Engineer: The target is pyrimidine/purine nucleoside phosphorylase: MSQFDNVSVVKKANVFFDGKCVSHSVLFPDGTRKTVGVIMPGSQLTFNIDAPELMEITSGTCQVKIAGDTAAKTYTAGMQFNVAANSSFEIHAQDAVNYVCSFG

The starting design is a 68-residue minibinder: GLRVDYAKITNAETAKEEIYQLLWRAVHHYEGPRAERLIRLAEELIEILNRDPSDAAVEAAIARLRAQ

Modelled complex:
Amino acid sequence: MSQFDNVSVVKKANVFFDGKCVSHSVLFPDGTRKTVGVIMPGSQLTFNIDAPELMEITSGTCQVKIAGDTAAKTYTAGMQFNVAANSSFEIHAQDAVNYVCSFG
Amino acid sequence: GLRVDYAKITNAETAKEEIYQLLWRAVHHYEGPRAERLIRLAEELIEILNRDPSDAAVEAAIARLRAQ
């Protein structure tokens, strides 16, 4: 349904956690970058970040716990979460979770 | 940051975890020379694992890096 128009896609994939998380970088005409990726079903991954990220879930169901929160929250398509600089989040993918990550 | 916390790397599994965190940061949080530095740090850990992923070999290799 939704798509990015008029972008460049970096051909080499970004591969994390032995293939449990795979993305491609997308380059916009205004010079910004995002990543579009998939976290494989059943994955339980922790990301430690140095700069703010916006994670938009585009498909699937996951539980996300951001450092400092008391409990994880469930995210599905159309939902998003922000992670502050110098923080972390843990994500559990119930099925194949598709996402867009905006950063910087 | 741009540093590896070598004290947290005690075996192949913890070395892999650091590799993935370095690569995530390189892709999402840095550009140019800083991203290249993170990639080189990750590649150094990858080479350690490729030579010998045993816990003893990883511990010894990390000890040598910490002495630099």

How does it sit?

Analyst: All structures and binding effects here come from computation rather than measurement. The binder lays its first helix across the target's strands and neighbouring loops. Binder Tyr20, Leu23, Trp24 and His28 gather around target Phe16. Hydrogen bonds link binder Tyr20 to target Asp18, binder His28 to target Thr35, and binder Trp24 and His29 to target Glu53. Each trial alters the best binder so far, called the reference, and is compared with it.

Engineer: The first trial is Thr14Ser/Gln21Asn. Thr14 has no stable contact, while Gln21 hydrogen-bonds to the backbone of target Thr46 and Asn48.

Analyst: The pair performs about like the reference in silico and is not kept. Asn21 makes the same backbone bonds, and Ser14 stays out of contact. The shorter amide apparently reaches well enough.

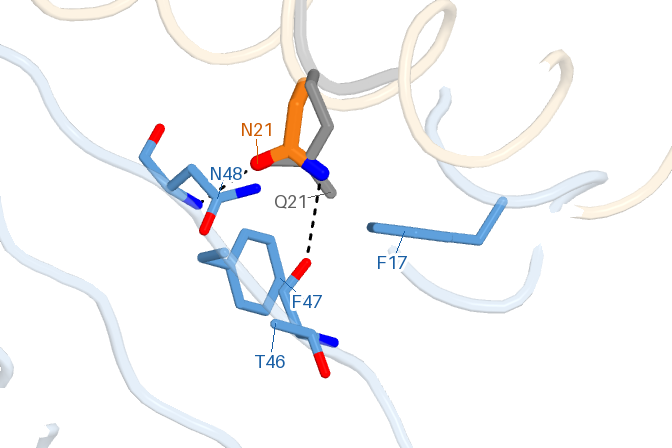
Gln21Asn, with the old side chain gray, the new one orange, and target Phe17, Thr46, Phe47 and Asn48 blue. Each close-up shows one of several predicted models, with close polar atoms joined by dashes; the text goes by what most predictions agree on, which may be fewer bonds.

Engineer: What about Leu23Phe/Arg25His? Leu23 rests on target Phe16, and Arg25 on target Asp50.

Analyst: This outperforms the reference in silico and replaces it. Phe23 spreads over target Asn14, Val15 and Phe16, while His25 adds a hydrogen bond to the backbone of target Asn48. Salt bridges also appear from binder Arg3 to target Asp50 and from binder Glu43 to target Lys12. Either substitution could be responsible.

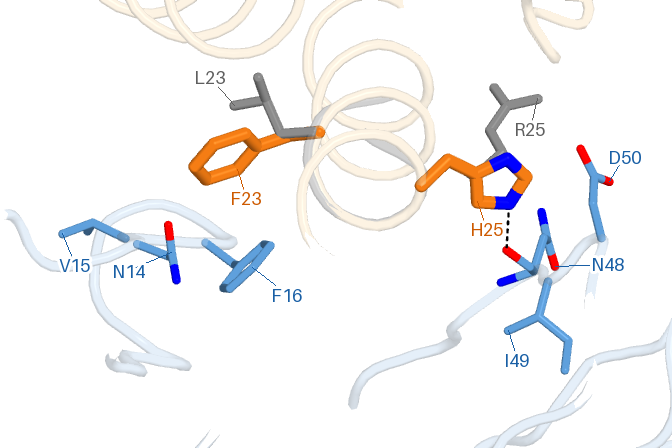
Leu23Phe/Arg25His beside target Asn14, Val15, Phe16, Asn48 and Asp50.

Engineer: Next is Phe23Trp/Trp24Phe. Phe23 covers that same stretch, and Trp24 touches target Phe16 and Phe47 while bonding to Glu53.

Analyst: In silico, it underperforms. Trp23 loses target Asn14. Phe24 keeps its aromatic neighbours but has no ring NH to donate to target Glu53, and binder His28 loses its bond to target Thr35. The missing hydrogen bonds plausibly contribute.

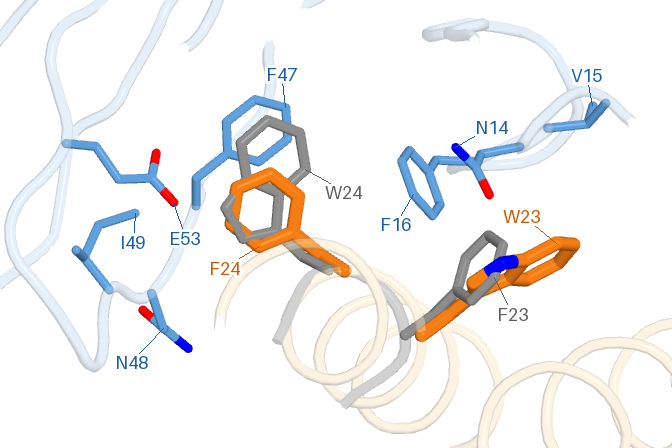
Phe23Trp/Trp24Phe with target Asn14, Val15, Phe16, Phe47 and Glu53.

Engineer: And Val27Gln/His29Asn? Val27 contacts target Asn14 and Phe16, with a backbone bond to Arg33. His29 touches target Ala51 and Phe103 and bonds to Glu53.

Analyst: That variant underperforms by a wide margin in silico. Its placement is too uncertain to describe new contacts. Polar amides may fit poorly where the valine and the ring sit, but their effects cannot be separated.

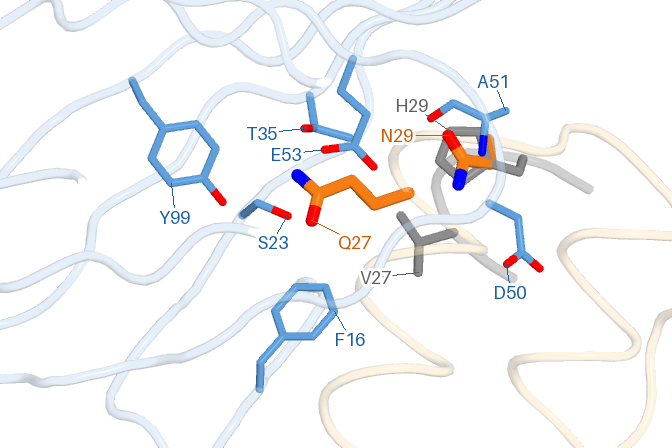
Val27Gln/His29Asn overlaid on the reference pose, near target Phe16, Thr35, Ala51 and Glu53.

Engineer: How does Phe23Lys fare alone, replacing the ring against target Asn14, Val15 and Phe16?

Analyst: It greatly outperforms in silico and becomes the reference. Lys23 still lies against target Phe16 and now hydrogen-bonds to the backbone of Val15. Lysine probably suits this spot because its hydrocarbon stem can cover a ring while its amine reaches a backbone carbonyl.

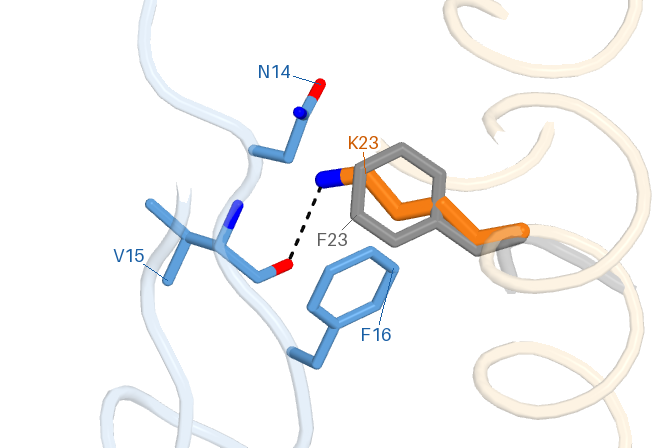
Phe23Lys next to target Asn14, Val15 and Phe16.

Engineer: Now Gln21Asn comes by itself, at the residue bonding to the backbone of target Thr46 and Asn48.

Analyst: The result is about level in silico, so Gln21 stays. Asn21 preserves those bonds and also touches target Phe47, again suggesting that either amide serves.

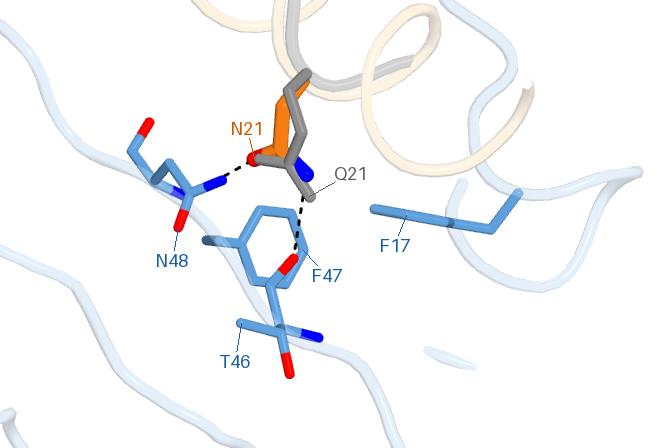
Gln21Asn alongside target Thr46, Phe47 and Asn48.

Engineer: What happens with Arg3Lys/Glu43Phe? Arg3 forms a salt bridge with target Asp50, and Glu43, on the second helix, forms one with target Lys12.

Analyst: The design underperforms heavily in silico. Lys3 keeps its bridge and adds a hydrogen bond to target Asn86, whereas Phe43 makes no lasting contact. Losing the charge pair with target Lys12 is the likelier cause, though it is not isolated.

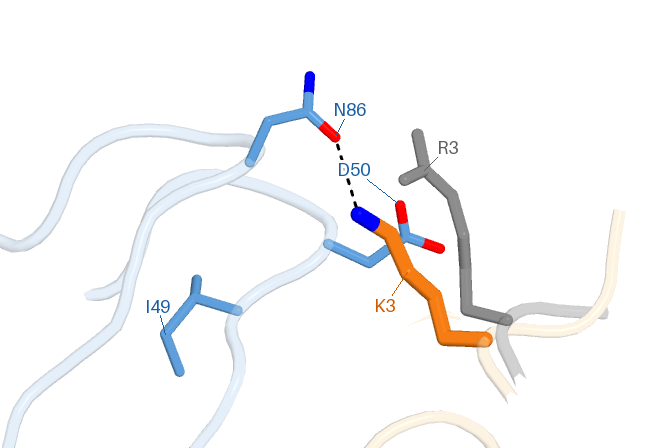
Arg3Lys near target Ile49, Asp50 and Asn86.

Engineer: Consider Tyr20Lys/Lys23Asn. Tyr20 lies on target Phe16, Phe17 and Asp18, bonding to Asp18's side chain and backbone. Lys23 engages target Val15 and Phe16.

Analyst: Together they underperform severely in silico, and no reliable binding arrangement emerges. Removing the tyrosine ring and hydroxyl may be costly, and asparagine may be too short to stand in for Lys23.

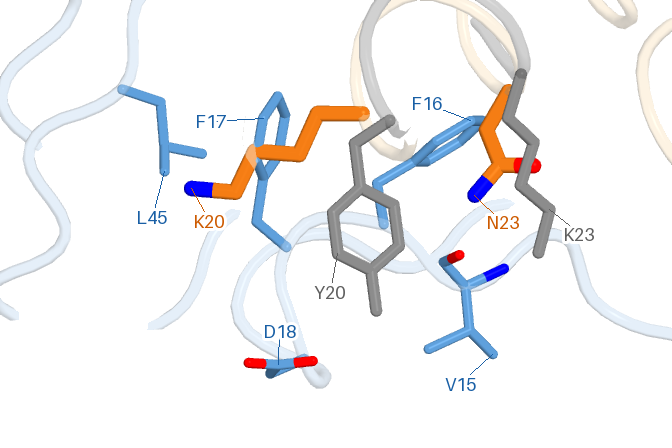
Tyr20Lys/Lys23Asn superimposed on the reference pose, with target Val15, Phe16, Phe17 and Asp18.

Engineer: What does Val27Ala do? The valine side chain meets target Asn14 and Phe16.

Analyst: Alanine underperforms valine in silico. Its backbone still bonds to target Arg33, but both side-chain contacts disappear. A lone methyl group seems too small to fill the space.

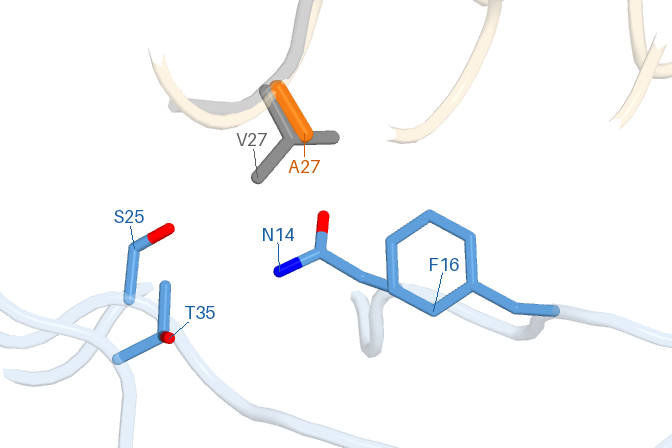
Val27Ala among target Asn14, Phe16, Ser25 and Thr35.

Engineer: Then comes Lys23Leu/Glu43Val. Lys23 touches target Phe16 and bonds to Val15's backbone, while Glu43 pairs with target Lys12.

Analyst: In silico, this underperforms by a lot. Leu23 retains only the contact with target Phe16, and Val43 has no persistent partner. Neither hydrocarbon side chain can supply the polar interaction it replaces, so both losses may count.

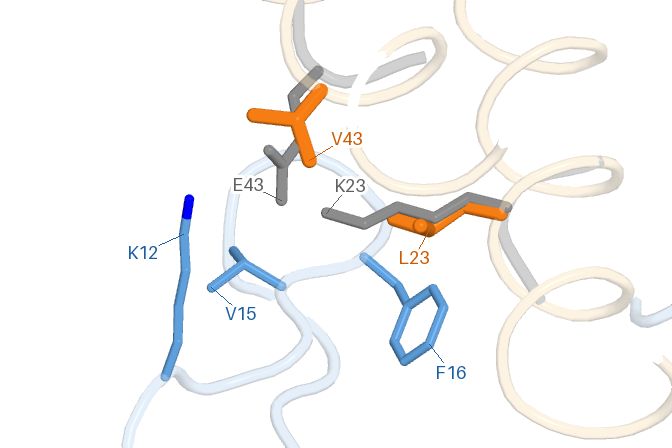
Lys23Leu/Glu43Val with target Lys12, Val15 and Phe16.

Engineer: How about Glu13Ser/His25Arg? Glu13 has no regular contact, and His25 now simply leans on target Asp50.

Analyst: The pair outperforms the reference in silico, and both substitutions carry forward. Arg25 touches target Asn48 and forms a salt bridge with Asp50. Binder Arg3 gives up its own bridge there, while the backbone of binder Gly1 gains a bond. The new charge pair may help, although an indirect effect from Ser13, still out of contact, cannot be excluded.

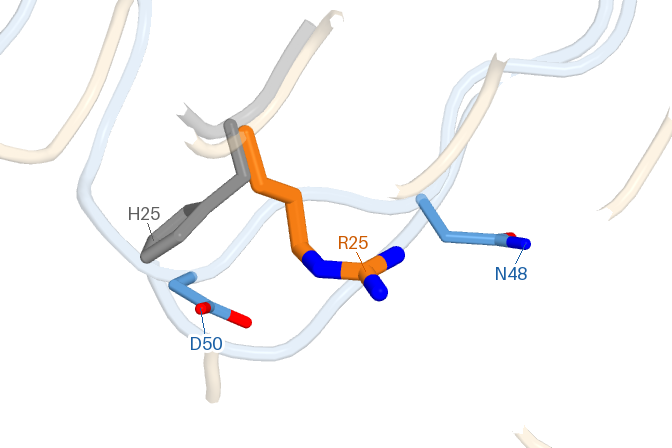
His25Arg beside target Asn48 and Asp50.

Engineer: Arg25Leu changes that same arginine, which lies against target Asn48 and pairs with Asp50.

Analyst: Leucine underperforms in silico. It touches target Asn48, Ile49 and Asp50 but cannot form a salt bridge, and binder Gln21 loses a bond to the target backbone. Binder Arg3 resumes its bridge to target Asp50, apparently without making up the difference.

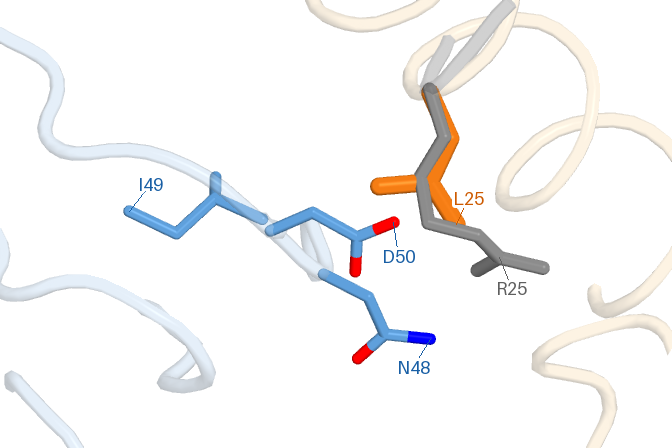
Arg25Leu against target Asn48, Ile49 and Asp50.

Engineer: What of Lys16Glu/His29Ile? Lys16 has a salt bridge to target Asp18. His29 lies along target Ile49, Asp50 and Ala51 and bonds to Glu53.

Analyst: This combination strongly underperforms in silico. Glu16 puts a negative charge close to target Asp18, and Ile29 loses target Ile49 and Glu53. Repulsion and the lost hydrogen bond are both plausible causes.

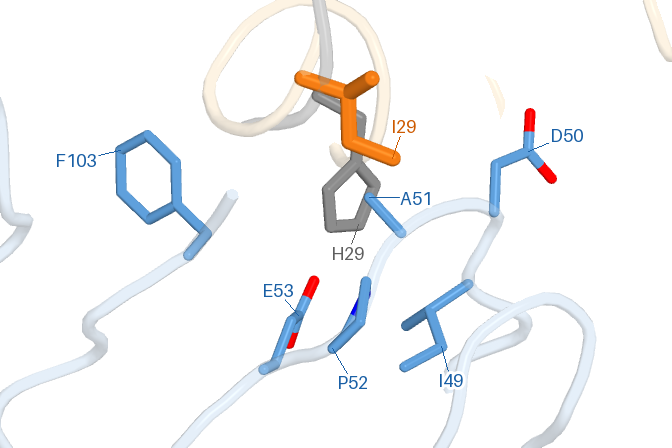
His29Ile near target Ile49, Asp50, Ala51 and Glu53.

Engineer: And Lys16Asn alone, at the partner of target Asp18?

Analyst: It underperforms in silico. Asn16 only grazes that aspartate. Since a neutral replacement also falls short, the salt bridge itself probably contributes.

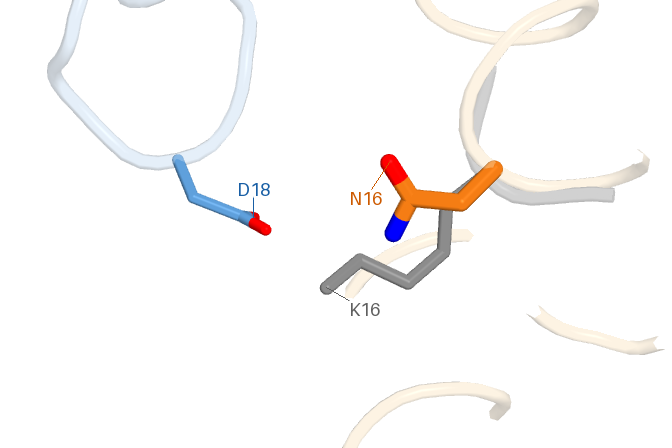
Lys16Asn with target Asp18.

Engineer: Next is Glu17Gln/Arg25Lys. Glu17 rests against target Phe17, and Arg25 engages target Asn48 and Asp50.

Analyst: There is little difference in silico, and the reference stands. Both new residues keep those contacts, including the salt bridge. Position 25 seems to accept either positive side chain, and position 17 seems not to need its charge.

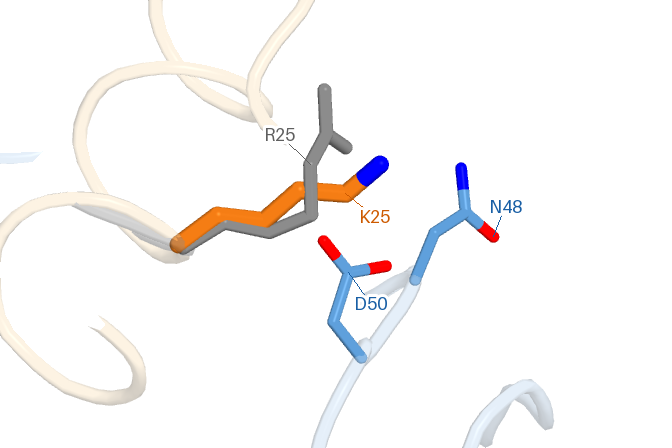
Arg25Lys next to target Asn48 and Asp50.

Engineer: How does Gly1Tyr/Trp24Asp turn out? Gly1's backbone bonds to target Asp50, while Trp24 contacts target Phe16 and Phe47 and bonds to Glu53.

Analyst: It underperforms sharply in silico. Tyr1 just brushes target Asp50. Asp24 still meets both phenylalanines but brings a negative charge near target Glu53, and binder His28 loses its bond to target Thr35. Trading a large aromatic donor for an acid is the likelier problem, though Tyr1 may share the blame.

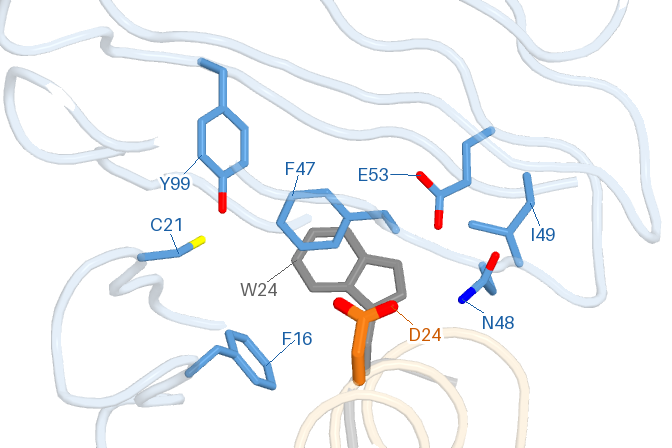
Trp24Asp among target Phe16, Phe47, Glu53 and Tyr99.

Engineer: What about Arg25Gly, again at the side chain touching target Asn48 and Asp50?

Analyst: Glycine underperforms arginine in silico. It holds no consistent contact, and binder Gly1 and Tyr30 also lose contacts with target Asp50. The missing charge pair fits the leucine result, and glycine may also loosen the helix.

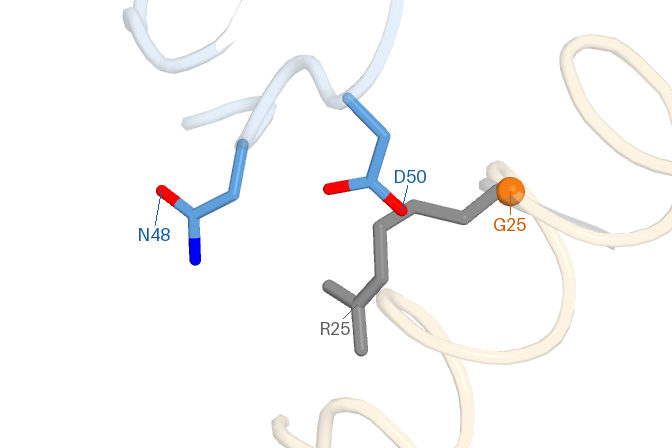
Arg25Gly near target Asn48 and Asp50.

Engineer: And Gly1Asn, where the binder's backbone bonds to target Asp50?

Analyst: It roughly matches the reference in silico, so glycine remains. Asn1 makes the same bond, which needs no particular side chain.

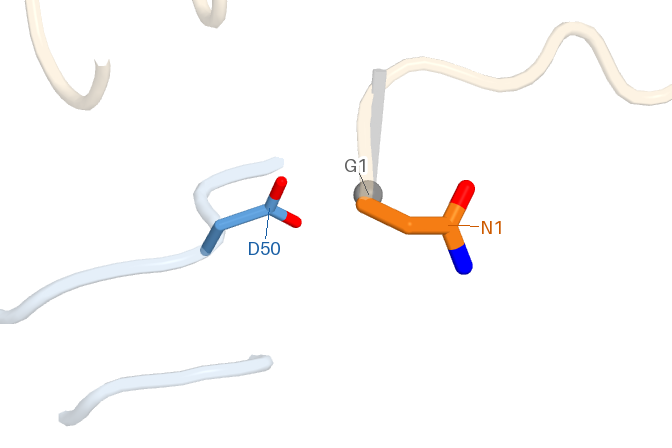
Gly1Asn beside target Asp50.

Engineer: Glu31Leu changes a loop residue that only skims target Arg33.

Analyst: In silico, the variant underperforms. Leu31 is just as marginal a contact, and binder Tyr30 stops resting against target Asp50. These contacts do not clearly explain the result.

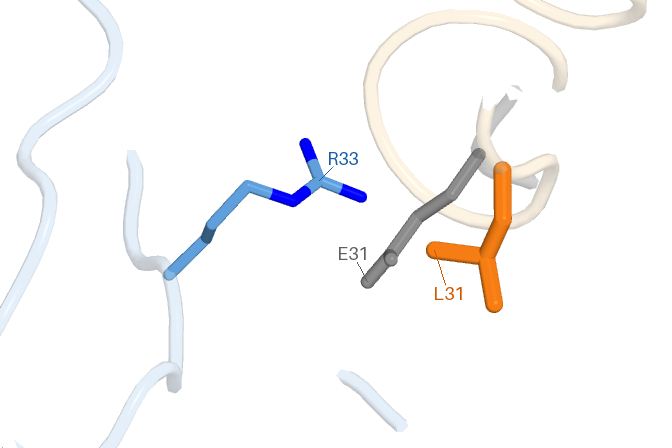
Glu31Leu with target Arg33.

Engineer: Which design comes out best overall?

Analyst: The reference established by Glu13Ser/His25Arg: GLRVDYAKITNASTAKEEIYQLKWRAVHHYEGPRAERLIRLAEELIEILNRDPSDAAVEAAIARLRAQ

It far outperforms the starting design in silico, with a confidently predicted interface. Because position 25 returns to arginine, its net substitutions are just Glu13Ser/Leu23Lys.

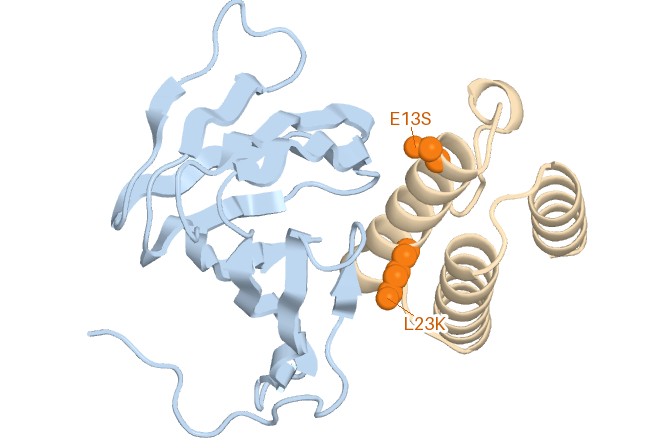
The final complex, with the target pale blue, the binder pale orange and the Glu13Ser/Leu23Lys side chains as orange spheres.

Engineer: So what does this target want from a binder?

Analyst: The predictions favor a helix that surrounds target Phe16 with side chains able to pack and hydrogen-bond at once. Binder Tyr20 reaches target Asp18, binder Trp24 reaches target Glu53, and binder His28 reaches target Thr35. The clearest single lesson is binder Lys23, which bonds to the backbone of target Val15 and does far better than phenylalanine. Nearby, the binder is best served by valine over alanine at 27, either amide at 21, and histidine at 29 facing target Glu53. Support for positions 20, 24 and 29 comes from paired substitutions, and for His28 from contacts alone.

Around that core, the predictions favor complementary charges: lysine at binder position 16 for target Asp18, arginine or lysine at 25 for target Asp50, and probably glutamate at 43 for target Lys12. They disfavor acids beside target Asp18 or Glu53, smaller side chains at binder positions 24 and 27, and purely hydrophobic replacements for residues that supply a salt bridge or hydrogen bond.